# Design review: a minibinder against an Actinomycetes MIP18 family-like domain-containing protein

Target sequence, possibly one domain of the full protein: MTENNPTDNVQRQRPENQTPEREALAFDVLEYMHDVIDPELGINVVDLGLVYDVWVEDRDGEDVAVINMTLTSPACPLTDVIEDQTQAALVGNGIVDKMDLEWVWLPPWGHHMITEDGREQLRALGFAV

Starting binder, 63 residues: LRRLTREERRARLARRLETRSRERFERVLKGKLSPAEFARQVRRLDADPSAVDEVKRVVLRKV

Folding the sequences together gives this model.
Amino acid sequence: MTENNPTDNVQRQRPENQTPEREALAFDVLEYMHDVIDPELGINVVDLGLVYDVWVEDRDGEDVAVINMTLTSPACPLTDVIEDQTQAALVGNGIVDKMDLEWVWLPPWGHHMITEDGREQLRALGFAV
Amino acid sequence: LRRLTREERRARLARRLETRSRERFERVLKGKLSPAEFARQVRRLDADPSAVDEVKRVVLRKV
Repeated sequence: MTENNPTDNVQRQRPENQTPEREALAFDVLEYMHDVIDPELGINVVDLGLVYDVWVEDRDGEDVAVINMTLTSPACPLTDVIEDQTQAALVGNGIVDKMDLEWVWLPPWGHHMITEDGREQLRALGFAV
Repeated sequence: LRRLTREERRARLARRLETRSRERFERVLKGKLSPAEFARQVRRLDADPSAVDEVKRVVLRKV
């Protein structure tokens, strides 16, 4: 049997007892995730409610941003584009040393997750939200 | 051109954040907090700037 435990595929939880420095970095990660744009809608992924959690871990002396993120549909072909933008926004801007974007599907995404700013932008595009 | 160390990267980030506008900070809060909670956290920060870490924690919990 492999050394990999099936629980390694479970959605990771934010570590407890985060230091103020890690909290500040996680907040900065969330701020810079506003620069990651859904290429079909032109609306950032945070305002679309696609970012379920963010935190920072120390892995071998490096800051690693962990992002739990979803899409509106599992069939969406945009994961590579969003991953590339996230890499640029976080690592390219020097916020963290590495990023670990995990695609998660629970809870299922719904319209209630869209922020007020996201709803305003969607309405401007003609969507009923 | 060499790689930045972890400490150098964090120092660069800290300098960048010194120039971060209040509007960018509040955008993160507004996107995650109800209007009532947003107003509460802004008043909290105005009254006691040292509460910033707890305000960030409140927002991160809402993610």

The site on this MIP18 family-like protein centered on a helix that presented hydrophobic Phe27 and Leu30 among acidic Glu23, Asp28 and Glu31. The binder met this helix mainly with its second and fourth helices, while its arginine-rich first helix reached another acidic patch, formed by target Asp58, Asp63 and Asp97.

All structures and binding effects described here were computed predictions, not laboratory measurements. Each candidate was made from, and compared with, the best design up to that point, called the parent.

## 1. V59F

Binder Val59, in the fourth helix, rested against target Phe27. With the parent as the baseline, V59F sharply lowered predicted affinity. The candidate could not be placed reliably on the target, perhaps because a second aromatic ring was too bulky for the space beside Phe27.

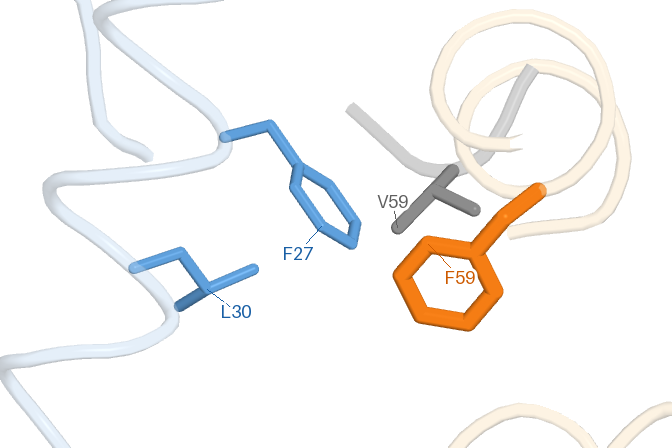
V59F beside target Phe27 and Leu30, with the old side chain gray, the new one orange and target residues blue. Throughout, dashed lines are the polar contacts of just the one model drawn; only those that persist from model to model count as bonds in the text.

## 2. L1Q and R40E

Neither binder Leu1, at the N-terminus, nor Arg40, in the third helix, touched the target consistently. Modeling suggested that, with L1Q and R40E, the binder gained a great deal of affinity, and this candidate became the parent.

The new residues made no lasting contact either. Elsewhere, binder Arg6 gained packing against target Glu62, binder Arg9 added a hydrogen bond to the backbone of target Gly94, and binder Val63 left target Asp53. These small shifts did not clearly explain the gain. Glutamate may have eased repulsion within a very basic binder, but neither mutation was tested alone.

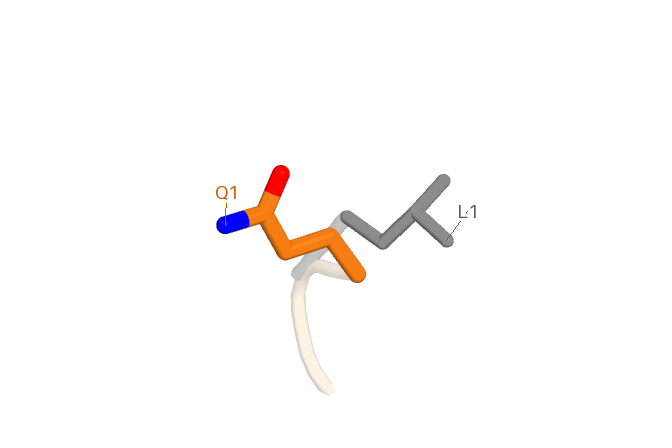
L1Q, with no target residue near enough to draw.

## 3. L17K

Binder Leu17, in the first helix, lay against target Asp28. L17K was predicted to strongly disfavor complex formation, and no dependable binding mode emerged. The contacts did not explain this, since lysine could in principle pair with aspartate. A nearby opposite charge was apparently not sufficient.

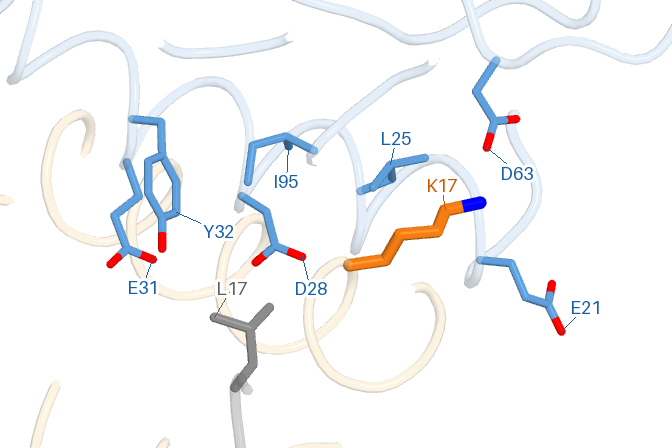
L17K overlaid on the parent's pose, near target Glu21, Leu25, Asp28 and Glu31.

## 4. K32M and K56R

Binder Lys32, in the second helix, touched target Leu30 and hydrogen-bonded to the backbone of target Val51. Binder Lys56, in the fourth helix, lay against target Phe27. Set against the parent, the predicted affinity of the candidate carrying K32M and K56R came out far behind.

Met32 only grazed target Val46, while Arg56 kept target Phe27 and added Ala24. Binder Arg6 lost packing against target Glu62 and Asp63 and approached the like charge of target Arg22. The lost Lys32 contacts or the changes along the first helix could have been responsible, and the two mutations' effects could not be separated.

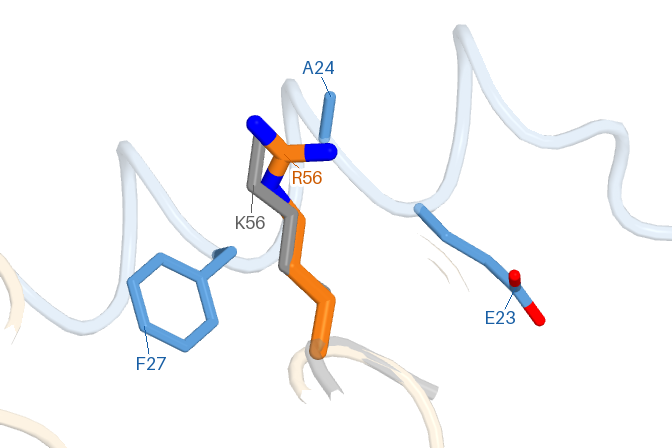
K56R beside target Glu23, Ala24 and Phe27.

## 5. R9K and V28L

Binder Arg9, in the first helix, formed salt bridges with target Asp63 and Asp97 and hydrogen bonds to the backbone of Gly94 and Ile95. Binder Val28, in the second helix, nestled against target Phe27, Leu30 and Glu31. Once R9K and V28L were introduced, the design became a much weaker binder in the model.

No trustworthy complex was predicted. Both mutations were conservative, yet lysine cannot reproduce arginine's spread of hydrogen bonds, and leucine needs more room than valine. Either difference may have mattered.

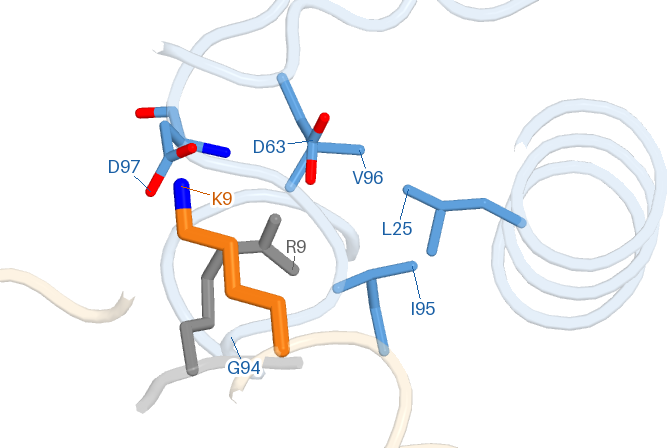
R9K overlaid on the parent's pose, near target Asp63, Gly94, Ile95 and Asp97.

## 6. R10L and L60V

Binder Arg10, in the first helix, paired with target Asp63. Binder Leu60, in the fourth, touched target Glu23 and Ala26 and made a backbone hydrogen bond to target Arg14. With R10L and L60V, the binder's predicted hold loosened greatly.

The binder settled differently, and neither new residue kept a steady contact. Removing a salt bridge from one helix while shortening a packing side chain on another may have undermined the original arrangement.

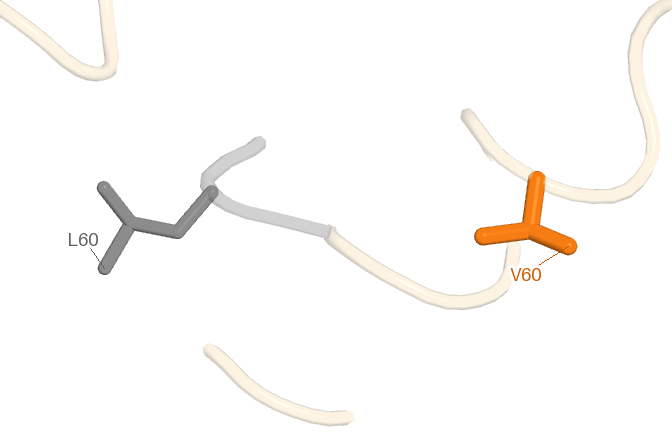
L60V with the parent overlaid on the candidate's pose and no target residue near enough to draw.

## 7. L17R

Binder Leu17 still offered only a hydrocarbon side chain to target Asp28. With the parent as the baseline, L17R raised predicted affinity substantially, and it was carried forward alongside L1Q and R40E.

Arg17 formed salt bridges with target Glu21 and Asp28 and packed against Ala24. Binder Arg10, Arg20 and Arg24 gained packing against target Glu21, Phe27 and Glu31, respectively, although binder Arg9 lost its hydrogen bond to target Gly94. Arginine's longer reach and broad guanidinium group probably let it span two carboxylates, which would explain why the equally charged lysine had fared so differently.

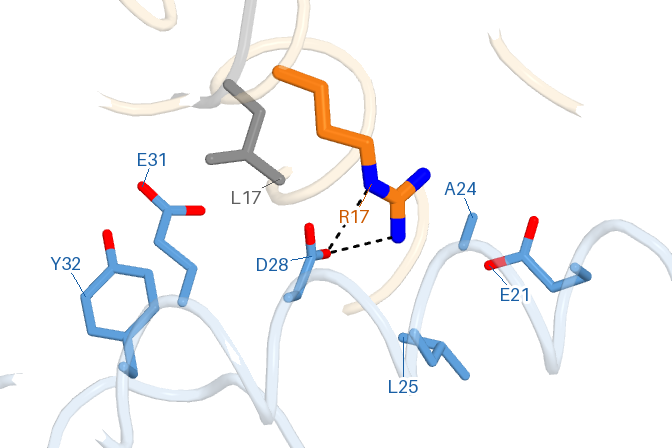
L17R among target residues including Glu21, Ala24 and Asp28.

## 8. R17L and K56R

Binder Arg17 now bridged target Glu21 and Asp28, and binder Lys56 still lay against target Phe27. Modeling suggested that, with R17L and K56R, the binder lost much affinity.

Leu17 merely brushed target Ala24, and Arg56 again touched target Ala24 and Phe27. Binder Leu13 gained contacts with the same target helix, while binder Arg6 and Arg9 lost some packing. Undoing the Arg17 salt bridges could have accounted for the decline, so the effect of K56R remained uncertain.

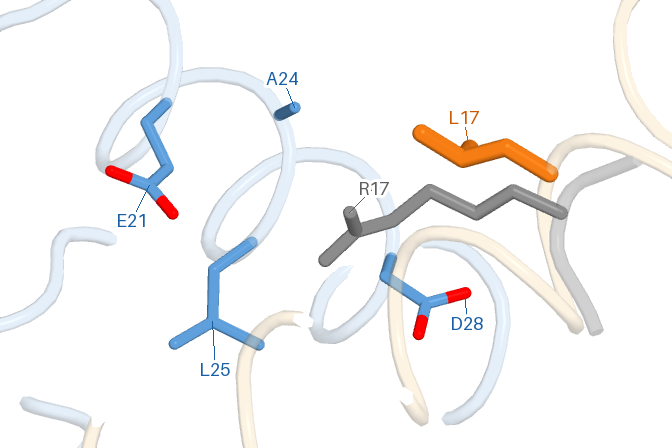
R17L beside target Glu21, Ala24, Leu25 and Asp28.

## 9. R20F

Binder Arg20, in the loop after the first helix, formed salt bridges with target Asp28 and Glu31 and touched Phe27. R20F was predicted to disfavor complex formation, clearly but less severely than the earlier losses.

Phe20 found no steady partner, and binder Arg17 lost its packing against target Asp28. An uncharged ring was presumably a poor match for two carboxylates, even with target Phe27 nearby.

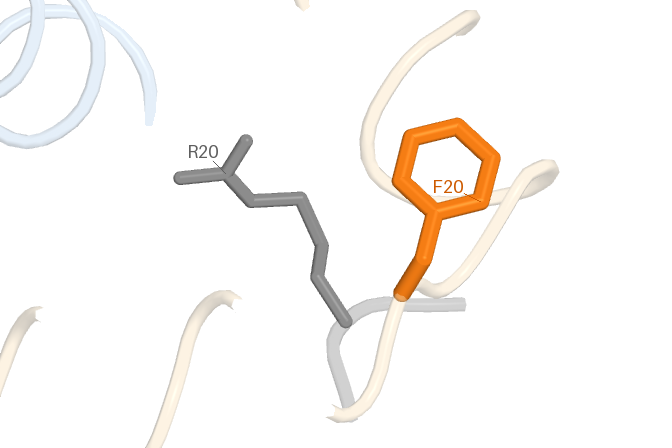
R20F with the parent overlaid on the candidate's pose and no target residue near enough to draw.

## 10. R24N

Binder Arg24, in the second helix, lay against target Glu31 and formed a salt bridge with it. The computed affinity of the R24N candidate came out far behind the parent's. Its placement on the target was unresolved. Asparagine, short and neutral, probably could replace neither the reach nor the charge of arginine.

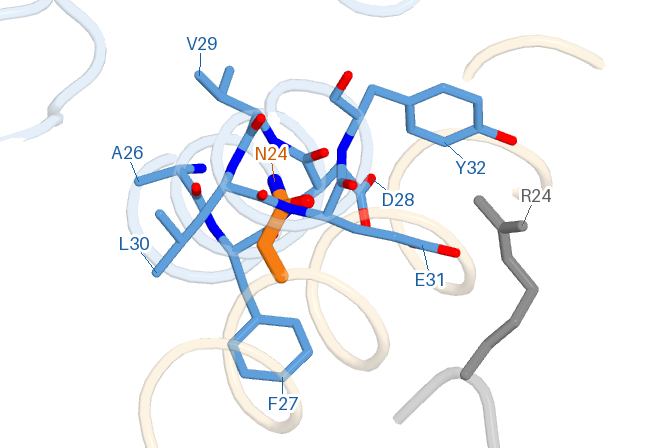
R24N overlaid on the parent's pose, near target Phe27, Asp28 and Glu31.

## 11. K56M

Binder Lys56 touched target Phe27 without forming a salt bridge. Once K56M was introduced, the design became a far weaker predicted binder, with no reliable bound structure.

Packing alone did not explain this, because methionine resembles lysine's hydrocarbon stem. The positive charge may have contributed through longer-range attraction to the acidic surface.

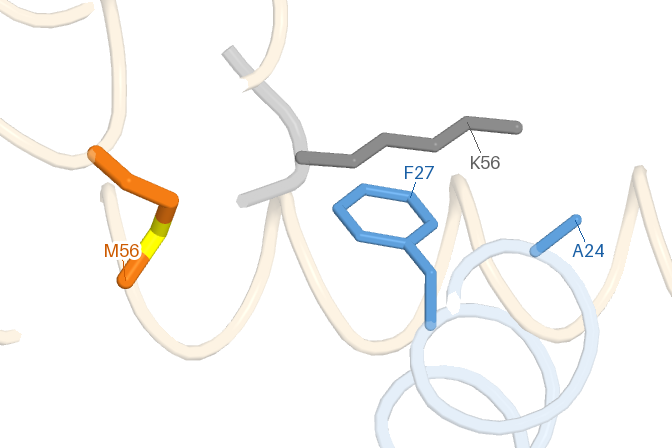
K56M overlaid on the parent's pose, beside target Ala24 and Phe27.

## 12. F25M and K30D

In the binder's second helix, Phe25 packed against target Phe27, while Lys30 only skimmed target Thr115 and Asp117. With F25M and K30D, the modeled hold on the target loosened drastically.

The candidate had no well-defined position on the target. Losing the ring-to-ring contact and placing a negative charge near target Asp117 were both plausible causes.

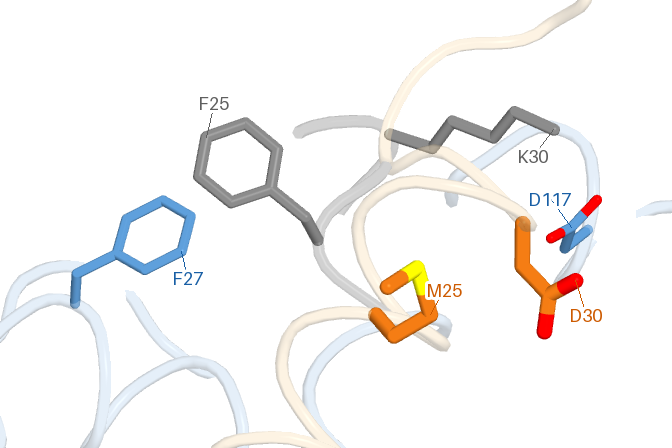
F25M and K30D overlaid on the parent's pose, with target Phe27 and Asp117.

## 13. R24N and F25G

Binder Arg24 and Phe25 engaged target Glu31 and Phe27, respectively. Relative to the parent, R24N and F25G greatly lowered predicted affinity, leaving no credible docking arrangement.

R24N had already done this alone, so the result said little about F25G, although glycine removes the aromatic contact and tends to destabilize helices.

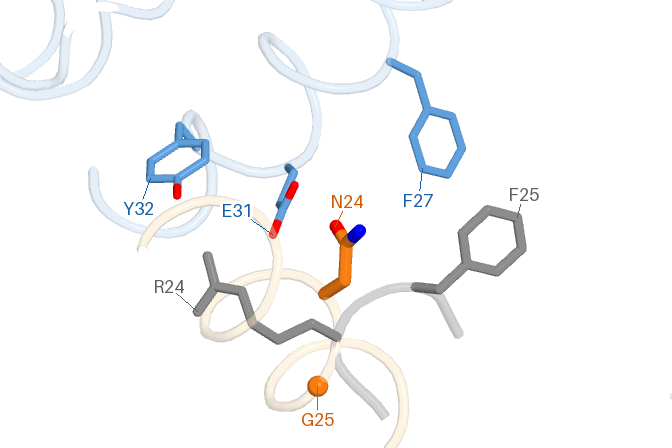
R24N and F25G overlaid on the parent's pose, with target Phe27, Glu31 and Tyr32.

## 14. K56E

Binder Lys56 met target Phe27 on a helix rich in acidic residues. Modeling suggested that, upon K56E, the binder suffered a large loss of affinity.

It adopted a different pose, in which Glu56 had no consistent target contact. Charge repulsion may have contributed, and together with K56M the result suggested that this position benefited from lysine's charge as well as its packing.

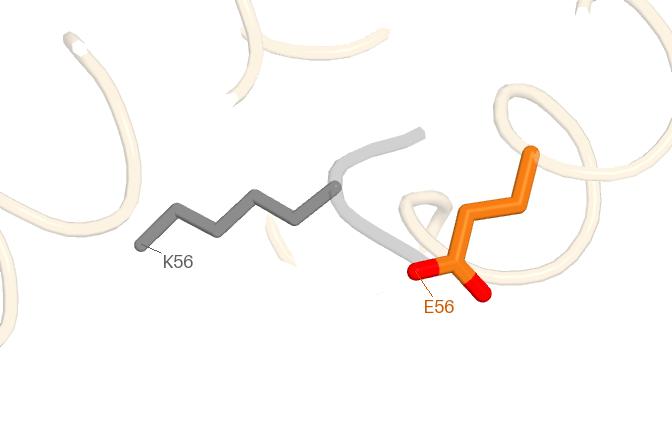
K56E with the parent overlaid on the candidate's pose and no target residue near enough to draw.

## 15. R6D and R27K

Binder Arg6, in the first helix, formed salt bridges with target Asp58 and Asp63 and hydrogen-bonded to the backbone of Gly61. Binder Arg27, in the second helix, rested on target His34. R6D and R27K together were predicted to weigh heavily against complex formation.

No convincing complex emerged. Placing aspartate among target carboxylates was the more obvious chemical liability, but a cost from R27K could not be excluded.

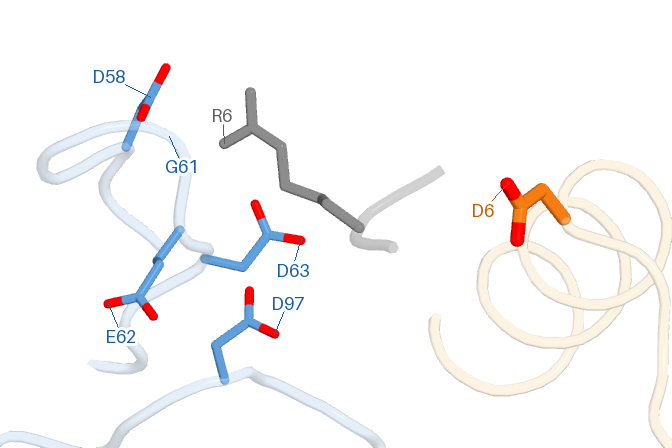
R6D overlaid on the parent's pose, near target Asp58, Gly61, Glu62 and Asp63.

## 16. R24E

Binder Arg24 supplied a positive partner for target Glu31. Set against the parent, the predicted affinity of the R24E candidate came out far behind, and its binding mode was uncertain.

Glutamate would have turned attraction into repulsion. Since neutral asparagine had also fared badly, losing the arginine was probably damaging in itself.

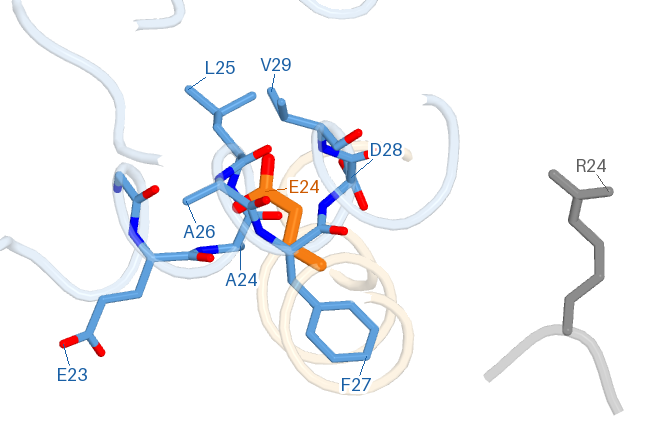
R24E overlaid on the parent's pose, near target residues including Glu23, Phe27 and Asp28.

## The best design and what the target favored

Candidate 7, carrying L1Q, L17R and R40E, was the best design. It was predicted to bind far better than the starting binder, through a confidently modeled interface.

Final sequence: QRRLTREERRARLARRRETRSRERFERVLKGKLSPAEFAEQVRRLDADPSAVDEVKRVVLRKV

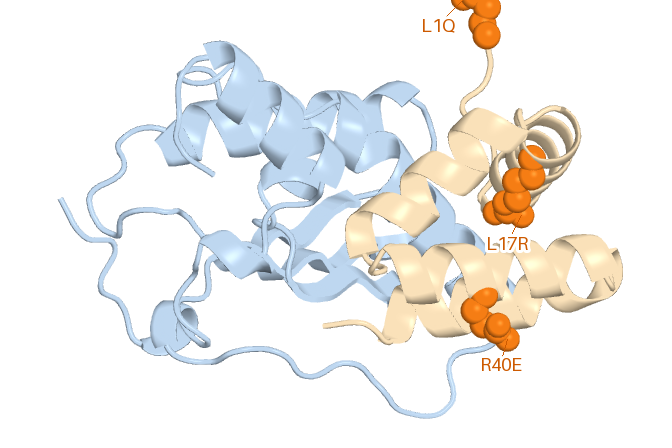
The final complex, with the target pale blue, the binder pale orange and side chains that differ from the start as orange spheres.

The predictions favored a closely fitted hydrophobic patch bordered by long, basic side chains. Binder Phe25, Val28, Leu29, Lys56 and Val59 surrounded target Phe27, with binder Leu60 packing nearby. Single mutations supported a compact valine at position 59 and lysine at 56, whereas positions 25, 28 and 60 were changed only in pairs and 29 was untested.

On the charged border, the predictions favored arginine at binder position 17 for target Glu21 and Asp28, at 20 for Asp28 and Glu31, and at 24 for Glu31. Binder Arg6, Arg9 and Arg10 covered the patch around target Asp63, and binder Lys32 reached the target backbone at Val51 and Tyr52, though their support came only from paired mutations. Binder Gln1 and Glu40 were favored as a pair despite lying outside the interface.

The changes to avoid, on these predictions, were aromatic bulk at position 59, neutral or acidic replacements for the basic interface residues, and treating lysine and arginine as interchangeable.